# Antibody Fv design against a DUF1811 family protein from Thermicanus

Target sequence: MQKRFSQYTKEELKEEANRLKEELTKTRAEGEHSRANVLEKRYYLALSYLKDPGEILPGVTYSILGDGRELMVEWIDGVMAWGYLYGDRSGEKVAFPIGQLAPKRTCRHH

Starting Fv, numbered sequentially along each chain: VH: EVQLVESGGGLVQPGGSLRLSCAASEFTFSDYRMSWVRQAPGKGLEWVSVIFTNGTTFYADSVKGRFTISRDNSKNTLYLQMNSLRAEDTGVYYCARSDDEVIDYWGQGTLVTVSS VL: DIQMTQSPSSLSASVGDRVTITCQASQDVDIDLNWYQQKPGKAPKLLIFDFYAPDTGVPSRFSASGSGTDFTFTISSLQPEDIATYYCHQGYKFPWTFGQGTRLEIK

Folding the sequences together gives this model.
Amino acid sequence: MQKRFSQYTKEELKEEANRLKEELTKTRAEGEHSRANVLEKRYYLALSYLKDPGEILPGVTYSILGDGRELMVEWIDGVMAWGYLYGDRSGEKVAFPIGQLAPKRTCRHH
Amino acid sequence: EVQLVESGGGLVQPGGSLRLSCAASEFTFSDYRMSWVRQAPGKGLEWVSVIFTNGTTFYADSVKGRFTISRDNSKNTLYLQMNSLRAEDTGVYYCARSDDEVIDYWGQGTLVTVSS
Amino acid sequence: DIQMTQSPSSLSASVGDRVTITCQASQDVDIDLNWYQQKPGKAPKLLIFDFYAPDTGVPSRFSASGSGTDFTFTISSLQPEDIATYYCHQGYKFPWTFGQGTRLEIK
Repeated sequence: MQKRFSQYTKEELKEEANRLKEELTKTRAEGEHSRANVLEKRYYLALSYLKDPGEILPGVTYSILGDGRELMVEWIDGVMAWGYLYGDRSGEKVAFPIGQLAPKRTCRHH
Repeated sequence: EVQLVESGGGLVQPGGSLRLSCAASEFTFSDYRMSWVRQAPGKGLEWVSVIFTNGTTFYADSVKGRFTISRDNSKNTLYLQMNSLRAEDTGVYYCARSDDEVIDYWGQGTLVTVSS
Repeated sequence: DIQMTQSPSSLSASVGDRVTITCQASQDVDIDLNWYQQKPGKAPKLLIFDFYAPDTGVPSRFSASGSGTDFTFTISSLQPEDIATYYCHQGYKFPWTFGQGTRLEIK
């Protein structure tokens, strides 16, 4: 029986995230790119339910893991960070799971 | 279990106004994104509007400027104010709860008929 | 806007038949493709979310697959209670859009 990640316990989420990461690695090695993209998105979504939403701050720009682009976060709704892609002037709002966001790299000093 | 109960539908003349309500229960209403979805008689589903937990809204082009979605979290109630109604607005209006990008619960619907 | 094109628009099949419905998006919808069932006179009900994941309590005869822009919904062995209209839905970008629906009847 499948359920939405919002209904998982933390232990179930950890198990599923590990399973997804293992399956993603195998699927990439097999060259199944479309299926790998789906697995990767589900992996980030599972990680998002393990993350404290307060770690992602409105008004801050984050790197989008596996994407190369950056998201200027305007608000959080559930586990999704909403905002706009950095440098995009269209006004289009987009969302990414908070588990896919990382702090921007800073100037090297370590 | 999640309950969504729409009310306020009825017969109205073109150019008129109507206000729909949706009473929500058995979940923390303020934590959820809420939508209205409508269905003209014998036709398919059409998303109308959404309101996010922070109050941000989006509308289908067909209703922009005429419809206003709102919520009152203290009353667990979603609203749709419909102004300047047209015959093509006729249909059943569903209150919908979203779990992220998925509509996971639907109300029973309330019928709006716009006719002379 | 992302246009969702569903095929066929109506379908007649016998109990026990395998039924396939397709849905095509005008652009990539990431994983935000969902399927809803609407029985006559009733509200829609979520069946499958995120391309392929059945909701709680959905019978195993219901499945879905696809990626990017091309999606398939399958009933492996049609039952009398499966008479309904089925809709695909993209939740990726506003405005959210549905396919026009597939009305399924029993022969």

All structures and binding effects described here are computed, not measured.

## CDR-H2 and the light-chain loops

Relative to the starting design, heavy-chain T53R is predicted to favor complex formation. Thr53 only grazes target Ile76 and Asp77, whereas arginine lies against Asp77 and forms a salt bridge. Charge pairing may help, though removing threonine could matter as much. This design becomes the parent, the basis for the next step.

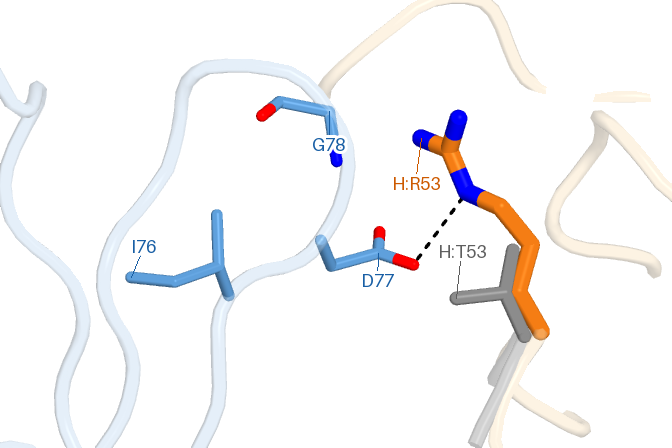
Heavy-chain T53R near target Ile76 and Asp77, with the old side chain gray, the new one orange and target residues blue. Dashes in these pictures mark polar contacts in a single prediction; the description keeps to bonds found in a majority of the models.

Together, light-chain D32F, P54L and K93R render the binder more potent in the prediction, and all are kept. Phe32 reaches target Met80, where aspartate had no stable contact. Arg93 retains the salt bridge to target Glu92 and adds contact with Val94, while position 54 still only brushes target Gln2. Added nonpolar contact is a plausible cause, but no single change can be credited.

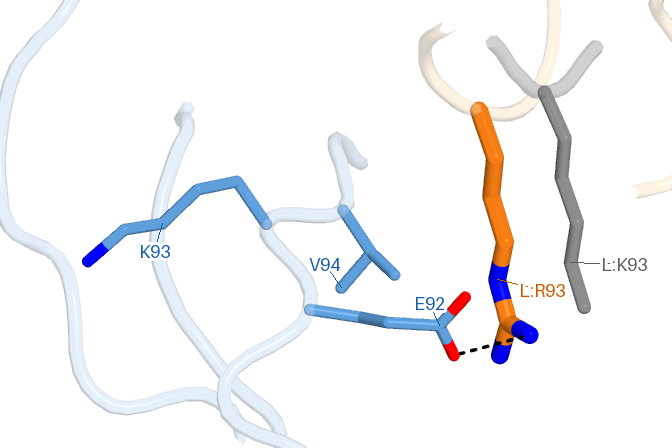
Light-chain K93R beside target Glu92, Lys93 and Val94.

With light-chain Y52E introduced, predicted affinity rises, and the change is retained. Tyrosine rests on target Val38 and Arg42; glutamate gives up those contacts for a salt bridge with Arg35. This basic helix appears to suit an acid here better than a ring.

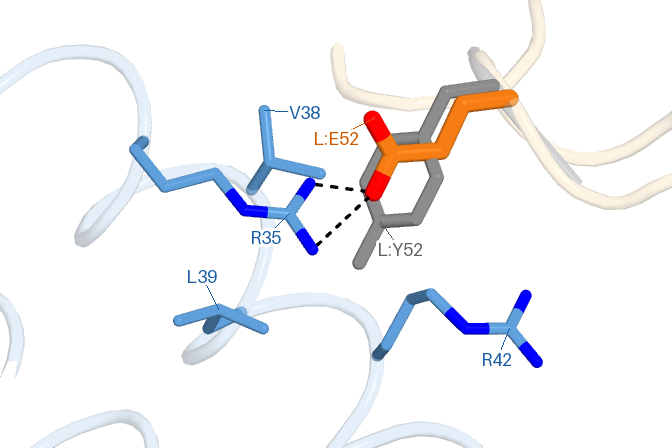
Light-chain Y52E near target Arg35, Val38 and Arg42.

Light-chain D30S seems to enhance modelled affinity and joins the parent. Serine still touches target Lys41 but loses aspartate's salt bridge to it, while heavy-chain Asp100 regains a contact with target Met80 lost in the first step. The local contacts do not explain the gain.

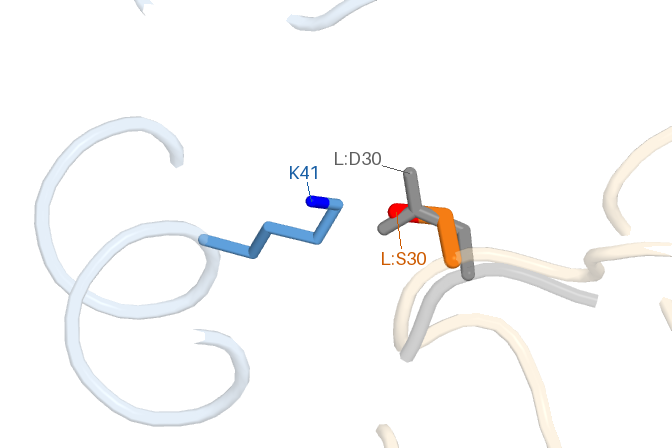
Light-chain D30S next to target Lys41.

## The target's strands

With heavy-chain N54V included, the binder is expected to underperform the parent, so Asn54 stays. Both side chains lie against target Trp75, leaving the loss unexplained by contacts. A branched valine may fit this CDR-H2 turn less well.

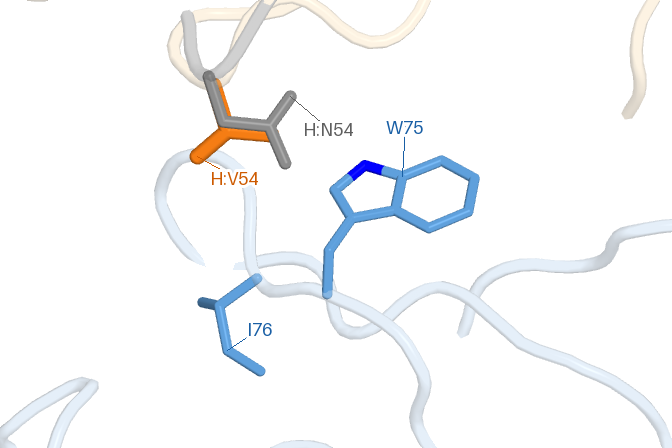
Heavy-chain N54V near target Trp75 and Ile76.

Relative to the parent, heavy-chain E101L with light-chain Y92F is predicted to favor complex formation, and both are carried forward. Glu101 touches only target Met80, whereas leucine also reaches Trp82 and Ala95. Tyr92 skims the target, but phenylalanine settles against its Val94 and Phe96 and makes a backbone hydrogen bond with Ala95. Light-chain Asp28 also gains a salt bridge to target Arg69. The pair probably matches these nonpolar strand residues better, although their contributions cannot be separated.

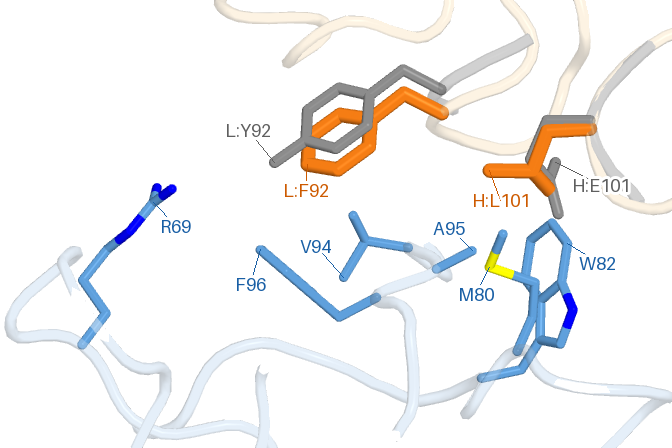
Light-chain Y92F and heavy-chain E101L among target Met80, Trp82, Val94, Ala95 and Phe96.

## CDR-L2 and CDR-H2

Light-chain D50S renders the binder less potent in the model and is dropped. Either residue makes only marginal contact with target Arg42 and Leu45. However, heavy-chain Asp99 loses its hydrogen bond to target Ser6, and heavy-chain Asp100 moves from target Met80 toward the like-charged Asp77. Light-chain Asp50 may therefore help position CDR-H3.

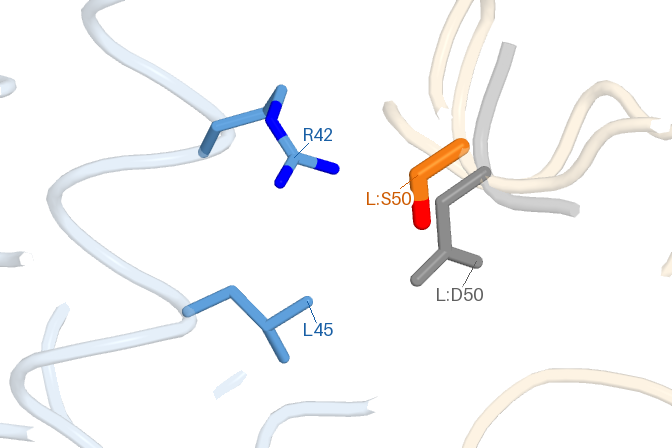
Light-chain D50S near target Arg42 and Leu45.

With heavy-chain F58Y introduced, computed affinity holds about steady, and the parent is unchanged. Both rings contact target Trp75 and Lys93, and the added hydroxyl finds no evident partner.

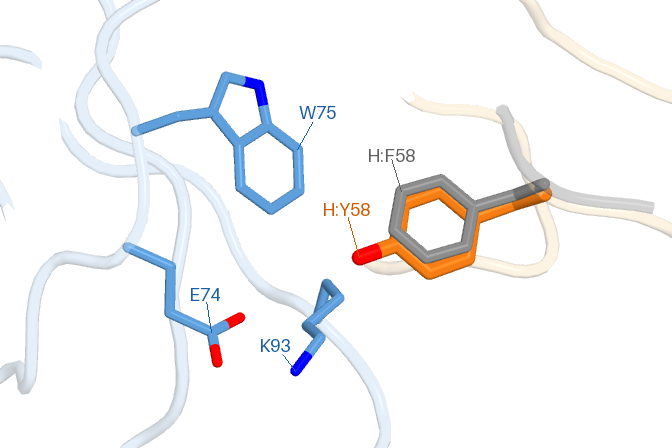
Heavy-chain F58Y beside target Trp75 and Lys93.

## CDR-H3 and the surface around target Arg4 and Met80

Heavy-chain D100S with D104F seems to leave predicted affinity intact, and the pair is not adopted. Ser100 loses aspartate's hydrogen bond to target Tyr49 and most of its contact with Met80. Phe104 stays against target Arg4 without the salt bridge, and heavy-chain Asp99 loses its bridge too. New hydrogen bonds, including one from heavy-chain Tyr105 to target Arg4, may compensate.

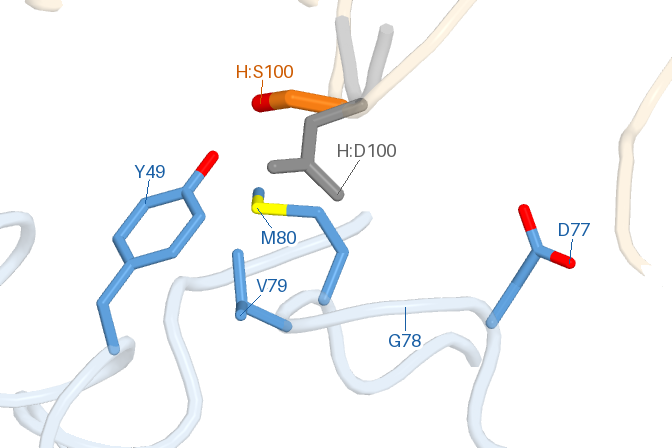
Heavy-chain D100S near target Tyr49 and Met80.

With heavy-chain D99S included, the binder is expected to bind less well than the parent, which keeps Asp99. Aspartate forms a salt bridge with target Arg4 and a hydrogen bond with Ser6, while serine makes no lasting contact. The shorter, neutral side chain apparently cannot hold this segment.

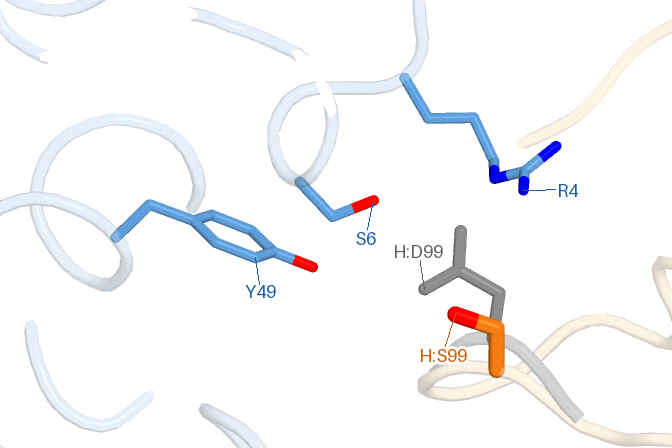
Heavy-chain D99S near target Arg4 and Ser6.

Relative to the parent, heavy-chain D100F with light-chain A53N is predicted to strongly disfavor complex formation, and both are discarded. Phe100 trades the hydrogen bond to target Tyr49 for contact with Leu45 and Val79, keeping Met80. Light-chain position 53 remains at the fringe of target Gln2 and Arg42. Heavy-chain Arg53 loses its salt bridge to target Asp77, and heavy-chain Leu101 leaves target Ala95. The bulky ring may displace its neighbors, but either change could be responsible.

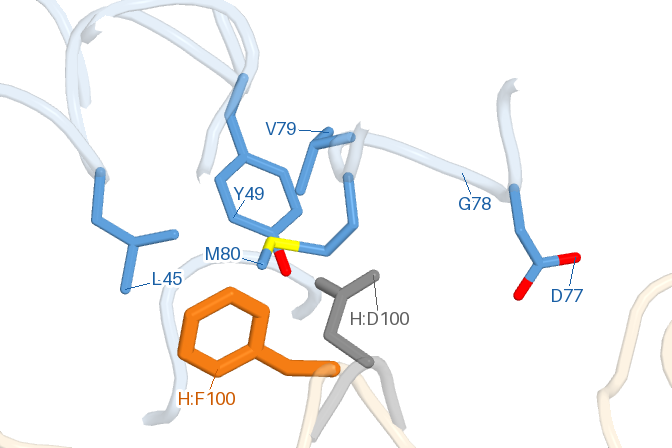
Heavy-chain D100F among target Leu45, Tyr49, Val79 and Met80.

Heavy-chain D104L renders the binder less potent by prediction and is not kept. Leucine touches target Arg4 but cannot form aspartate's salt bridge, and heavy-chain Asp99 loses its hydrogen bond to target Ser6. Charge is probably not the whole explanation, since Phe104 is tolerated alongside D100S; an aromatic ring may suit arginine better than leucine does.

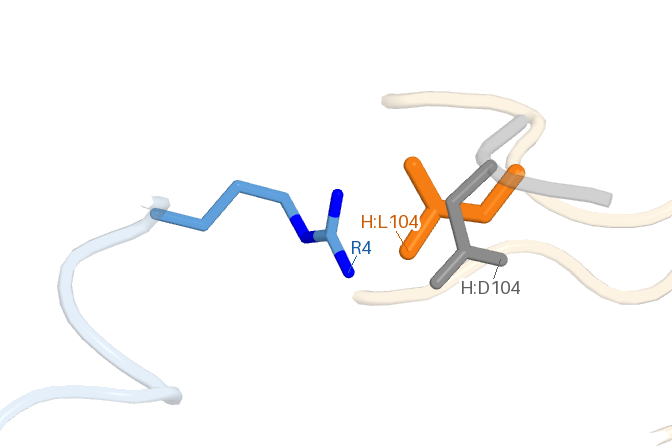
Heavy-chain D104L beside target Arg4.

## CDR-H2 along target Trp75 and Asp77

With heavy-chain F58L introduced, modelled affinity rises, and this design becomes the parent. Leucine keeps the contact with target Lys93 but releases Trp75, while heavy-chain Arg53 recovers a backbone hydrogen bond to target Asp77. As phenylalanine and tyrosine perform alike, a smaller side chain may let the loop sit better.

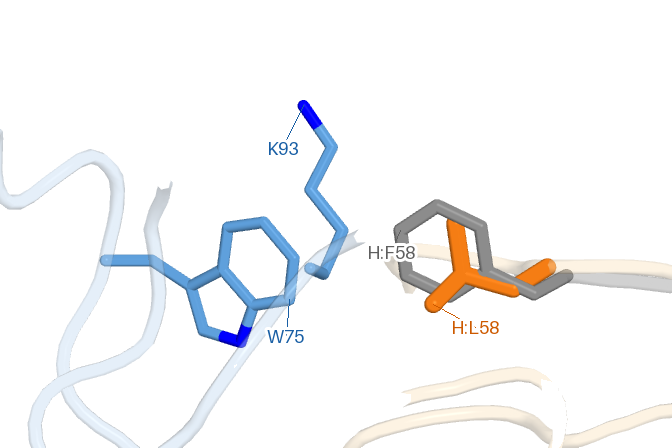
Heavy-chain F58L near target Trp75 and Lys93.

Heavy-chain R53P seems to leave computed affinity much as it is, and Arg53 stays. Proline only grazes target Asp77, giving up both the salt bridge and the backbone hydrogen bond. These bonds thus appear dispensable, or proline may offset their loss by stiffening the loop.

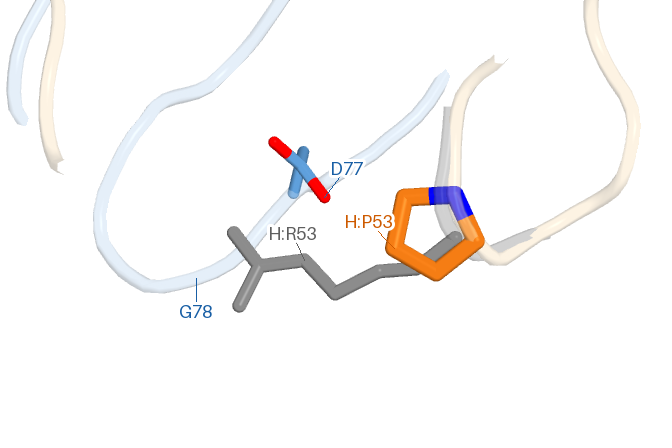
Heavy-chain R53P near target Asp77 and Gly78.

## Aromatic contacts and the light-chain rim

With light-chain D55E and F92L included, the binder is expected to fall far short of the parent, and neither is kept. Glu55 preserves the salt bridge to target Arg4. Leu92 retains its contacts with target Val94 and Ala95 but loses Phe96, and light-chain Asp28 parts from target Arg69. Lost ring contact is a plausible cause, although the longer acid may also contribute.

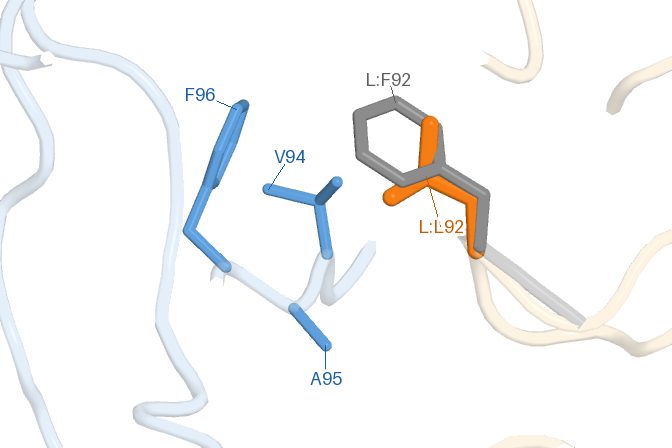
Light-chain F92L beside target Val94, Ala95 and Phe96.

Relative to the parent, heavy-chain F52Y and D104N with light-chain L54N are predicted to strongly disfavor complex formation, and all are dropped. In the parent, heavy-chain Phe52 lies against target Trp75, Asp77 and Trp82, heavy-chain Asp104 pairs with target Arg4, and light-chain Leu54 meets target Met1 and Gln2. The variant has no reliably modelled binding mode, so its contacts cannot be read or the loss assigned to one change.

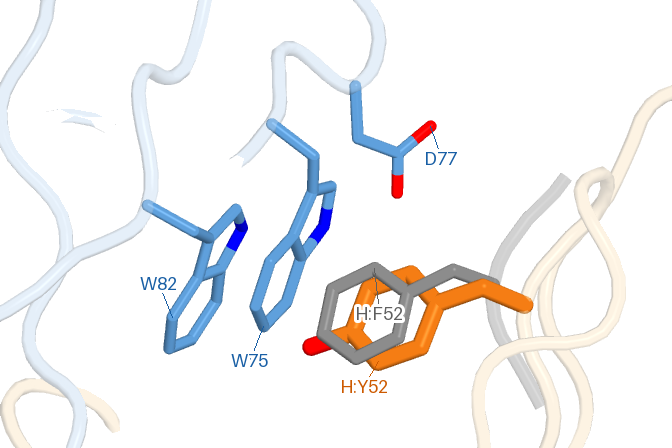
Heavy-chain F52Y with target Trp75, Asp77 and Trp82.

Light-chain S30Y renders the binder less potent in the prediction, so Ser30 stays. Serine now only brushes target Lys41, whereas tyrosine contacts Lys41, Phe96, Pro97 and Gln100 and hydrogen-bonds to the last. However, light-chain Asp28 switches from target Arg69 to Lys41, and heavy-chain Asp100 loses target Met80. The ring's added contacts may come at the cost of fit elsewhere.

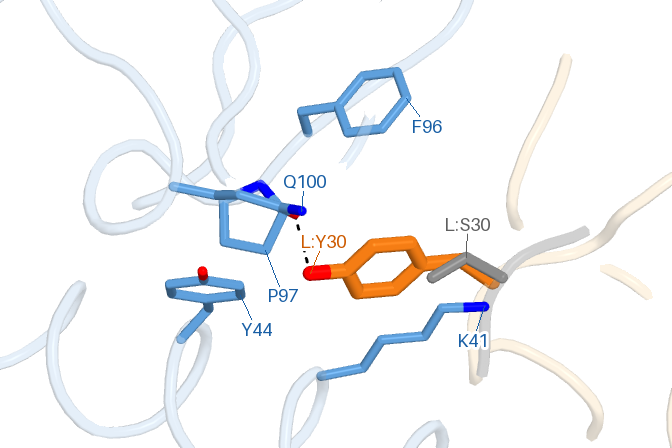
Light-chain S30Y among target Lys41, Phe96, Pro97 and Gln100.

## The final design and what the predictions favor

The best design carries heavy-chain T53R, F58L and E101L and light-chain D30S, D32F, Y52E, P54L, Y92F and K93R. It is predicted to bind far better than the starting Fv, with a confidently modelled interface.

Final sequence: VH: EVQLVESGGGLVQPGGSLRLSCAASEFTFSDYRMSWVRQAPGKGLEWVSVIFRNGTTLYADSVKGRFTISRDNSKNTLYLQMNSLRAEDTGVYYCARSDDLVIDYWGQGTLVTVSS VL: DIQMTQSPSSLSASVGDRVTITCQASQDVSIFLNWYQQKPGKAPKLLIFDFEALDTGVPSRFSASGSGTDFTFTISSLQPEDIATYYCHQGFRFPWTFGQGTRLEIK

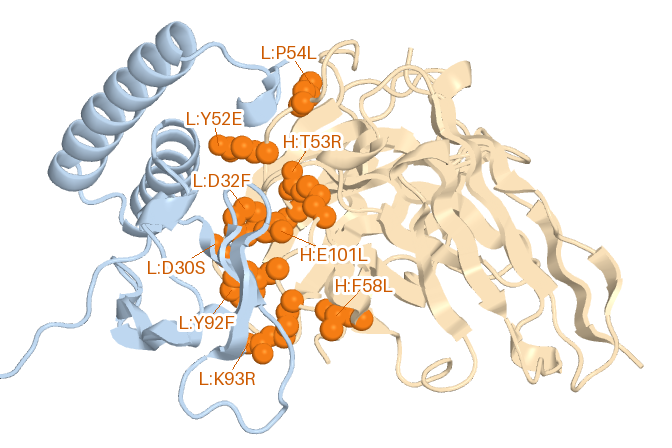
The final complex, with the target pale blue, the binder pale orange and side chains that differ from the start as orange spheres.

The predictions favor nonpolar side chains against target Met80, Trp82 and Val94 through Pro97. Heavy-chain Leu101 and light-chain Phe32 and Phe92 supply these, though each arrives with other changes, and heavy-chain Phe52 and light-chain Phe94 also cover target Trp82. Leucine is preferred to a ring at heavy-chain position 58.

The target's arginines generally call for acids: heavy-chain Asp99 and Asp104 and light-chain Asp55 at Arg4, light-chain Glu52 at Arg35, and light-chain Asp28 at Arg69. Light-chain Asp50 is favored over serine despite little direct contact. Heavy-chain Arg33 and Arg53 meet target Asp77, although proline serves about as well at 53, and light-chain Arg93 pairs with target Asp88 and Glu92.

Light-chain position 30 does best with a small, neutral serine rather than aspartate or tyrosine. The predictions also argue against valine at heavy-chain 54, serine at 99 and leucine at 104. Heavy-chain Phe100 and Tyr52 and light-chain Leu92 warrant caution, but are tested only in combinations. Extra contacts or salt bridges do not by themselves ensure better predicted binding.